# Side-chain chemistry of a minibinder against BolA-like protein 3

This site on BolA-like protein 3, from an unclassified Panagrolaimus, poses a mixed chemical problem. Nonpolar side chains lie among charged and polar ones on a helical surface, beside a strand with exposed backbone. A binder must cover the nonpolar patches while compensating polar groups for the water they lose.

Target sequence: MLSLIHKSLFQIRQCSTKALSEDEKAIAKKLLEKFPNAKHINAEDISGGCGTMYRIQIETPEFSGKLKVQQHKMVTDCLQDDIKKWHGLVIETVNPKP

Starting minibinder, 79 residues: GKEEEKRKIEEFEEFFKYLEEAMKIFSFNMVMNLYENVGKELKEEIKYYKFLRKLFKKKEREFLKKVREYFKKKEEEEQ

Computed backbone of the complex, before any changes:
């Protein structure tokens, strides 16, 4: 009983159990096209549905050996045209395990 | 060590270079958001290194002055 209630409130594995919006899907698709070997990609609208603030999570081997700021630049270069329309951005980059 | 310090200085240079490029492309609010996002992490990494904190603070002041002047000038041109 308690375990089922916690499962219904708990976000499972992928950053969210809820369906991605069309805008979130489009952003994630651009990232996957640029980083086809990525182990994890998530794009989350954090503006309450307005599409003006995003949290980007990405884990990809292309980040290996690069400085954190270089990894962030690779993401912002990929999404440059989208970011111009936004008012906020949180980027979380992770080097994949070997 | 001295090698770790040198690496951190290089990371500071890359950080501010990236932000100066970003301010030519993105809005003031977005540039400040990017600055705070990575800057918090860098400040945490150097919080016990007095020399690096002083160096970062100097570069930070220079950058903030540049970004404010850049966007002030850009705003005046749009009027």
């Amino acid at each position: 009983m308690l375990s089922l209630i916690h499962k219904s409130l708990f976000q499972i594995r992928q950053c969210s159990t809820k369906a991605l919006s069309e805008d979130e899907k489009a952003i994630a698709k651009k990232l996957l096209e640029k980083f086809p070997n990525a182990k994890h990609i998530n794009a989350e609208d954090i503006s309450g549905g307005c599409g003006t603030m995003y949290r980007i999570q990405i884990e990809t081997p292309e980040f290996s050996g690069k400085l954190k700021v270089q990894q962030h630049k690779m993401v912002t270069d990929c999404l440059q045209d989208d970011i111009k329309k936004w008012h906020g951005l949180v980027i979380e980059t992770v080097n994949p395990k070997p | 060590g001295k090698e770790e310090e040198k690496r951190k200085i290089e990371e500071f240079e890359e950080f501010f270079k990236y932000l100066e490029e970003a301010m030519k492309i993105f809005s003031f609010n977005m540039v400040m958001n990017l600055y705070e996002n990575v800057g918090k992490e860098l400040k945490e990494e150097i919080k016990y290194y007095k020399f690096l904190r002083k160096l970062f603070k100097k570069k930070e002041r220079e950058f903030l002055k540049k970004v404010r002047e850049y966007f002030k000038k850009k705003e005046e041109e749009e009027q």

All structures and binding effects described here are computed, and none is measured.

Initially, the binder's first helix runs along target Leu67, Val69, Lys73, Thr76 and Gln80. The following loop reaches target Ile83 and Lys84, and the second helix meets target His72 and the segment from Trp86 to Leu89. Throughout, residues cited with numbers below 67 are the binder's, and the rest are the target's.

## Variant 1

The binding outlook for methionine in place of Glu21 is likely very negative. This first-helix glutamate only grazes target Lys73, yet the variant cannot be placed reliably on the target. Lost charge attraction may contribute, but so slight a contact does not explain so large an effect.

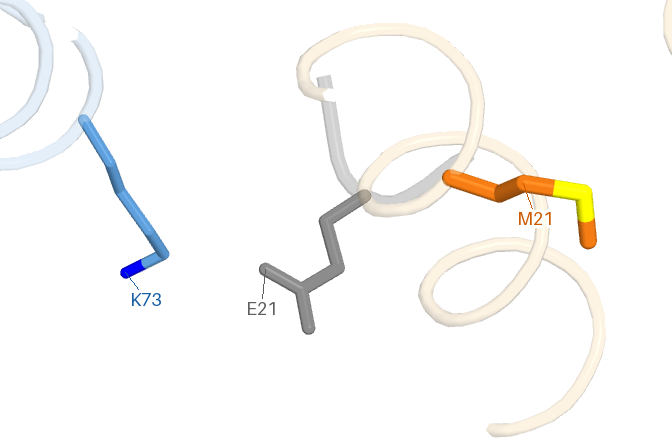
Methionine in place of Glu21 near target Lys73, overlaid on the earlier pose, with the old side chain gray, the new one orange and target residues blue. The close-ups each come from a single predicted structure, whose polar contacts are dashed; the text follows the consensus of the predictions, so the two can differ.

## Variant 2

With lysine in place of Glu11 and methionine in place of Phe26, predicted binding is far weaker than for the running best. Glu11 rests against target Leu67, while Phe26 covers Gln80, Ile83 and Lys84. No dependable complex emerges after mutation, and either the charge reversal or the missing ring could be responsible.

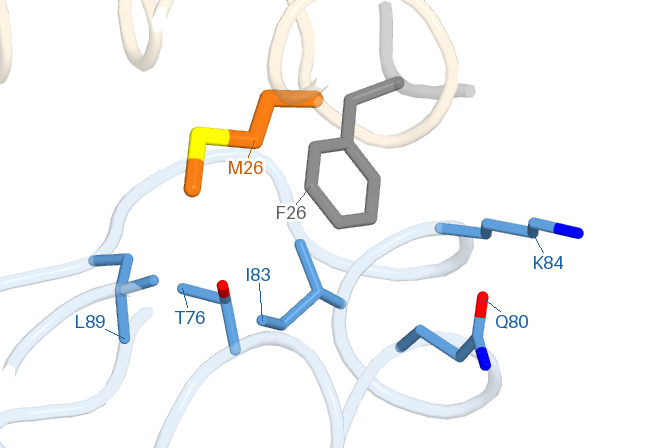
Methionine in place of Phe26, with target Gln80, Ile83 and Lys84.

## Variant 3

Methionine in place of Tyr18 probably brings a large loss in predicted affinity. From the first helix, tyrosine lies against target Val69 and Lys73 and hydrogen-bonds to Thr76. Methionine has neither ring nor hydroxyl, which may be why the variant finds no well-defined binding mode.

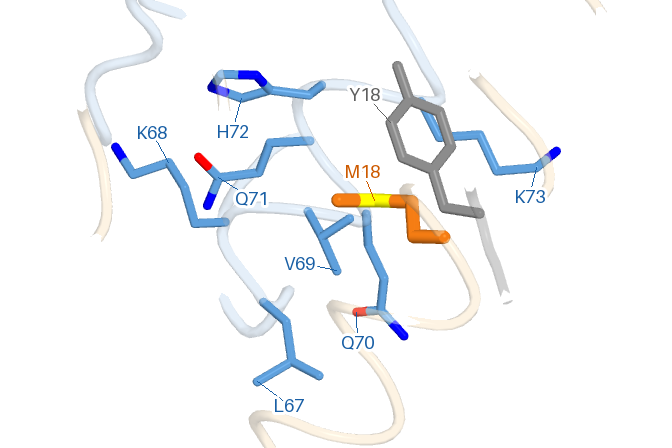
Methionine in place of Tyr18, overlaid on the earlier pose near target Val69 and Lys73.

## Variant 4

The variant with tryptophan in place of Ser27 and tyrosine in place of Met30 is predicted to bind far more weakly than the running best. Ser27, in the loop, has no steady partner, whereas Met30 nestles among target Ile83 and Trp86 through Leu89. The variant's placement is uncertain, possibly because one or both rings crowd this corner.

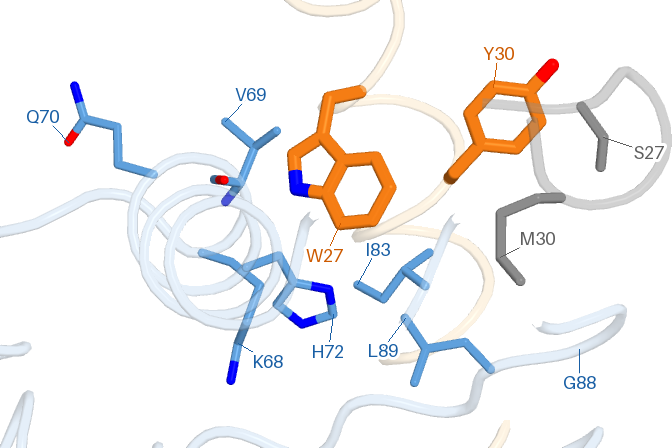
Tryptophan in place of Ser27 and tyrosine in place of Met30, overlaid on the earlier pose with target Ile83, Gly88 and Leu89.

## Variant 5

For leucine in place of Phe15 and lysine in place of Ile25, the computed outlook is positive. Leu15 preserves the contact with target Val69, while position 25 trades packing against Gln80 for a salt bridge to Asp77. Binder Asn37 also gains a hydrogen bond to the Leu89 backbone, and Val38 reaches Val69. The charge pair plausibly helps, although neither mutation is tested alone. Both enter the running best.

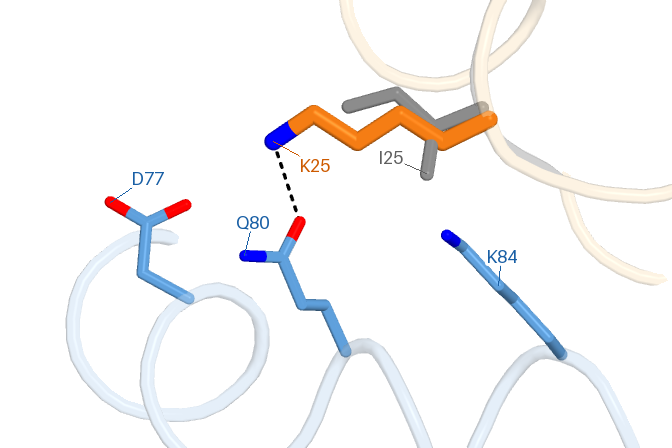
Lysine in place of Ile25, with target Asp77, Gln80 and Lys84.

## Variant 6

With histidine in place of Lys25 and phenylalanine in place of Asn37, modelled binding is far weaker than for the running best. His25 hydrogen-bonds to target Gln80 but forfeits the salt bridge. Phe37 touches His72, Val90 and Ile91, giving up asparagine's hydrogen bonds to the Leu89 and Ile91 backbone. The new contacts apparently cannot repay these polar losses.

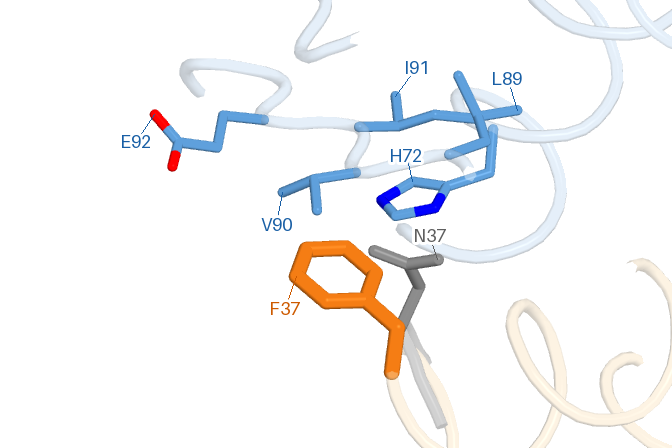
Phenylalanine in place of Asn37, with target His72, Val90 and Ile91.

## Variant 7

Leucine in place of Met30, with methionine in place of Leu34, is expected to lower affinity. Leu30 keeps target Ile83, Gly88 and Leu89 but loses Trp86 and His87, and position 34 remains marginal. Binder Asn37 loses its bond to the Leu89 backbone and gains one to His72, suggesting a less favorable seating of the second helix.

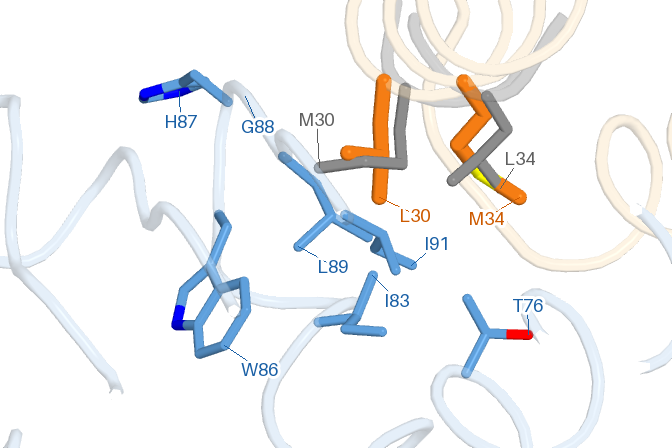
Leucine in place of Met30 and methionine in place of Leu34, with target Thr76, Ile83 and Leu89.

## Variant 8

The variant with glutamate in place of Leu15 and phenylalanine in place of Asn37 falls far below the running best in predicted binding. It has no trustworthy docked structure. Glutamate puts a charge where leucine meets the nonpolar target Val69, and phenylalanine again removes the amide that bonds to the target strand. Either could be costly.

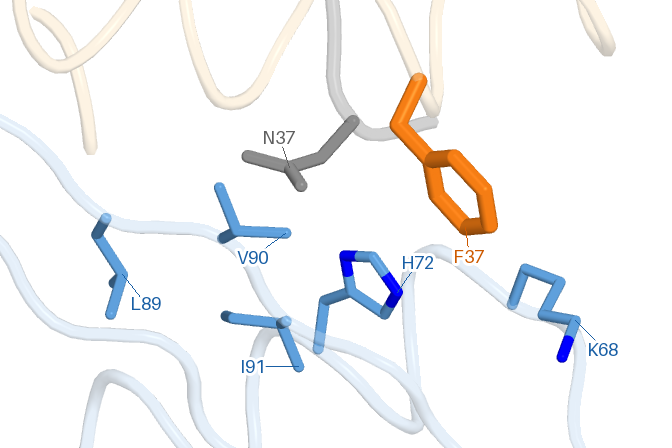
Phenylalanine in place of Asn37, with target His72, Leu89 and Ile91.

## Variant 9

The predicted outlook for valine in place of Met30 is positive. Valine gives up target Trp86 but retains Ile83, His87, Gly88 and Leu89. Binder Leu34 now settles against Thr76 and Leu89, and Glu41 against Lys68, so the shorter side chain may let the second helix sit closer. Val30 is carried forward.

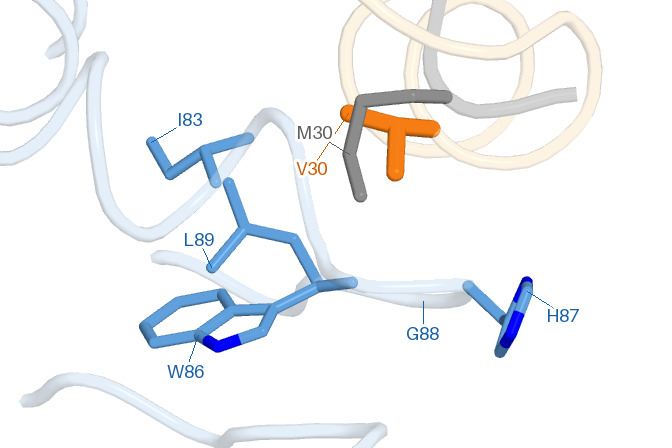
Valine in place of Met30, with target Ile83 and Trp86 through Leu89.

## Variant 10

With leucine in place of Phe26 and alanine in place of Asn29, computed binding is far weaker than for the running best. No convincing arrangement is found. Asn29 only brushes target His87, whereas Phe26 spans Gln80, Ile83 and Lys84, making the lost ring the likelier cause, though it is not isolated.

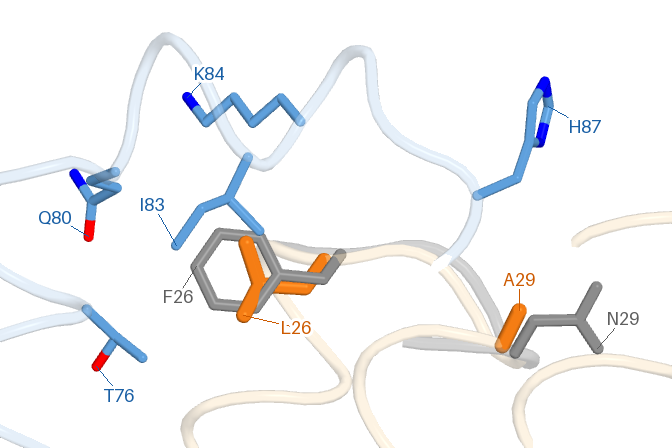
Leucine in place of Phe26 and alanine in place of Asn29, with target Gln80, Ile83, Lys84 and His87.

## Variant 11

Glutamate in place of Leu34, with leucine in place of Val38, probably yields a gain in predicted affinity. Position 34 leaves target Thr76, keeps Leu89 and acquires a hydrogen bond to His72, whose imidazole suits a carboxylate partner. The longer Leu38 adds Lys68 to its contacts with Val69 and His72. Although binder Leu15 and Glu41 lose contacts, this becomes the running best.

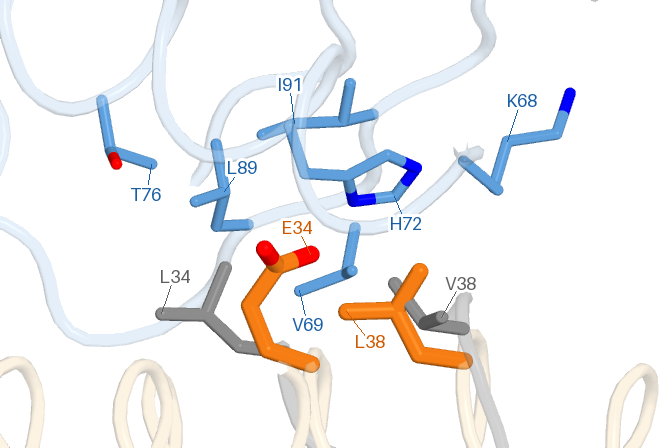
Glutamate in place of Leu34 and leucine in place of Val38, with target Lys68, Val69 and His72.

## Variant 12

The variant with leucine in place of Glu34 is predicted to bind more weakly than the running best. The hydrogen bond to target His72 disappears, and leucine only skims Thr76, Leu89 and Ile91. Because Leu38 remains, this reversal shows that glutamate makes its own contribution, presumably through His72.

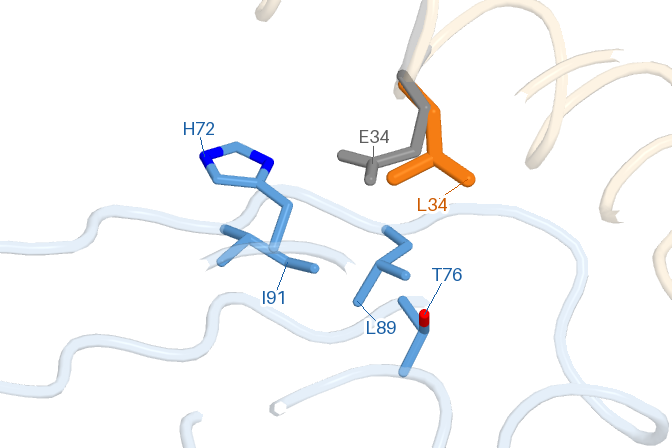
Leucine in place of Glu34, with target His72, Thr76 and Leu89.

## Variant 13

For leucine in place of Glu14, the modelled outlook is neutral. Glutamate touches target Val69 and hydrogen-bonds to Gln70, while leucine scarcely reaches either. That bond may be worth little more than one to water. Glu14 stays.

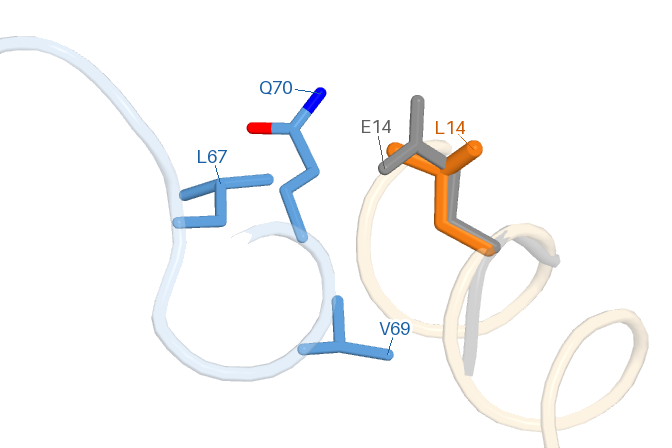
Leucine in place of Glu14, with target Leu67, Val69 and Gln70.

## Variant 14

With tyrosine in place of Glu21 and threonine in place of Glu34, predicted binding is far weaker than for the running best. Tyr21 makes only glancing contact with target Asp77 and Gln80. Thr34 still touches His72 but seems too short to hydrogen-bond there. The salt bridge from binder Lys25 and the bond from Glu14 also vanish, so several losses may combine.

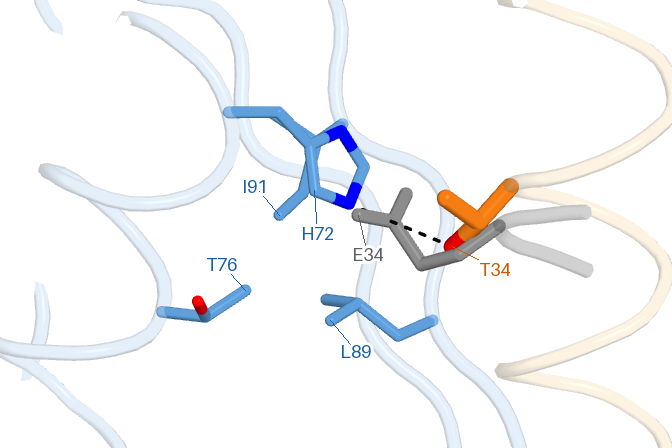
Threonine in place of Glu34, with target His72 and Leu89.

## Variant 15

Isoleucine in place of Glu41 probably makes no real difference to computed affinity. From the second helix, isoleucine leans on target Lys68, which glutamate hardly reaches. The added packing may merely offset lost charge attraction, and the mutation is not kept.

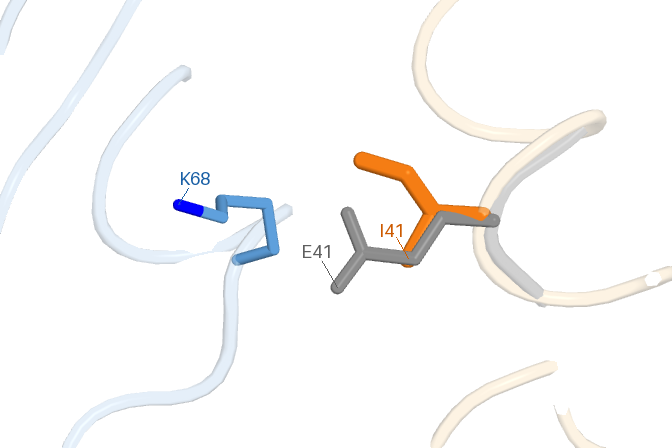
Isoleucine in place of Glu41, with target Lys68.

## Variant 16

The variant with leucine in place of Glu14 and lysine in place of Asn29 is on par with the running best in predicted binding. Leu14 again lacks the bond to target Gln70, while Lys29 meets His87 more fully than asparagine does. Since Leu14 alone is neutral, lysine appears to add little. Neither is retained.

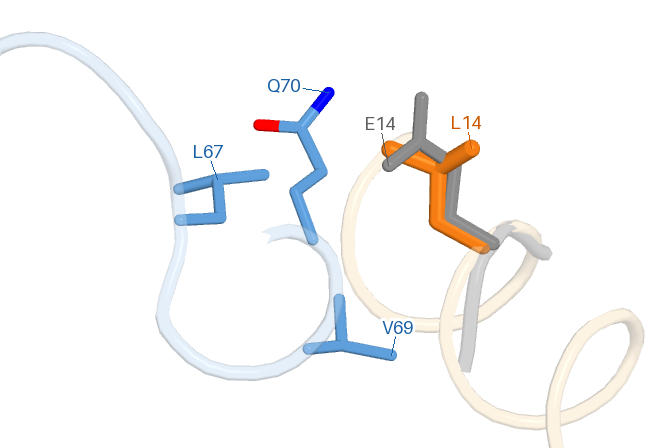
Leucine in place of Glu14, near target Val69 and Gln70.

## Variant 17

The computed outlook for leucine in place of Glu10 and phenylalanine in place of Glu11 is neutral. Position 10, previously without a steady partner, reaches target Leu67, and position 11 extends from Leu67 to Lys68 and Val69. Binder Glu14 meanwhile loses Gln70. The broader coverage brings no net benefit, and the running best stands.

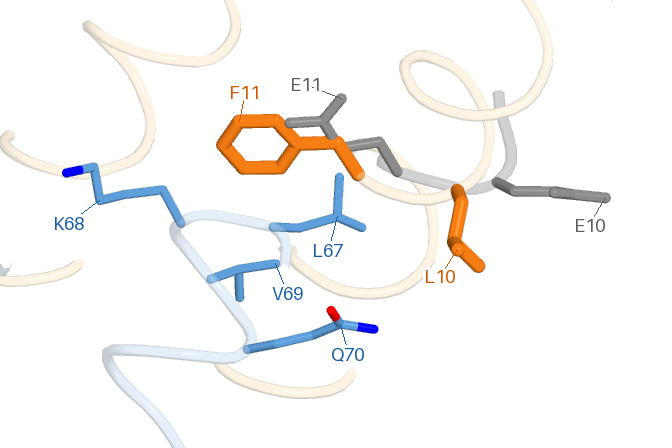
Leucine in place of Glu10 and phenylalanine in place of Glu11, with target Leu67 through Gln70.

## Variant 18

With only phenylalanine in place of Glu11, predicted binding is about the same as for the running best. The ring keeps target Leu67 and adds Val69, but this patch may be too exposed to reward extra nonpolar surface. Glu11 is retained.

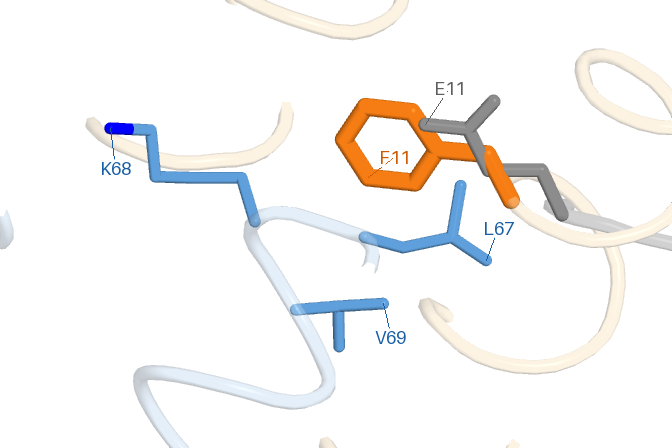
Phenylalanine in place of Glu11, with target Leu67, Lys68 and Val69.

## The resulting design

Variant 11 is the overall best, with predicted binding far stronger than at the start. It carries Leu15, Lys25, Val30, Glu34 and Leu38.

Final sequence: GKEEEKRKIEEFEELFKYLEEAMKKFSFNVVMNEYENLGKELKEEIKYYKFLRKLFKKKEREFLKKVREYFKKKEEEEQ

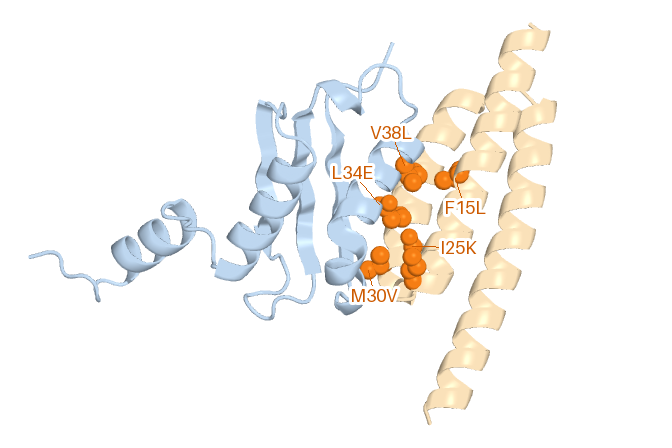
The final complex, with the target pale blue, the binder pale orange and side chains that differ from the start as orange spheres.

## What the target wants

The predictions favor two aromatic anchors on the binder: Tyr18, lying over target Val69, His72 and Lys73 and bonding to Thr76, and Phe26, covering Thr76, Gln80, Ile83 and Lys84. They also favor a compact valine at position 30, beside target Gly88 and Leu89, and a glutamate at 34 to bond with His72. The best design further pairs Lys25 with target Asp77, sets Leu38 against Val69, and offers the amides of Asn33 and Asn37 to the strand backbone. Single mutations support the choices at 18, 30 and 34, while the others rest on paired mutations or, for Asn33, on modelled contacts alone.

The predictions disfavor removing either aromatic anchor, introducing large rings at 27 and 30 together, or trading the polar partners of the target for nonpolar ones. Both variants that replace Glu21 fare much worse despite its sparse contact. Extra hydrophobic surface at binder positions 10, 11, 14 and 41 brings no expected gain.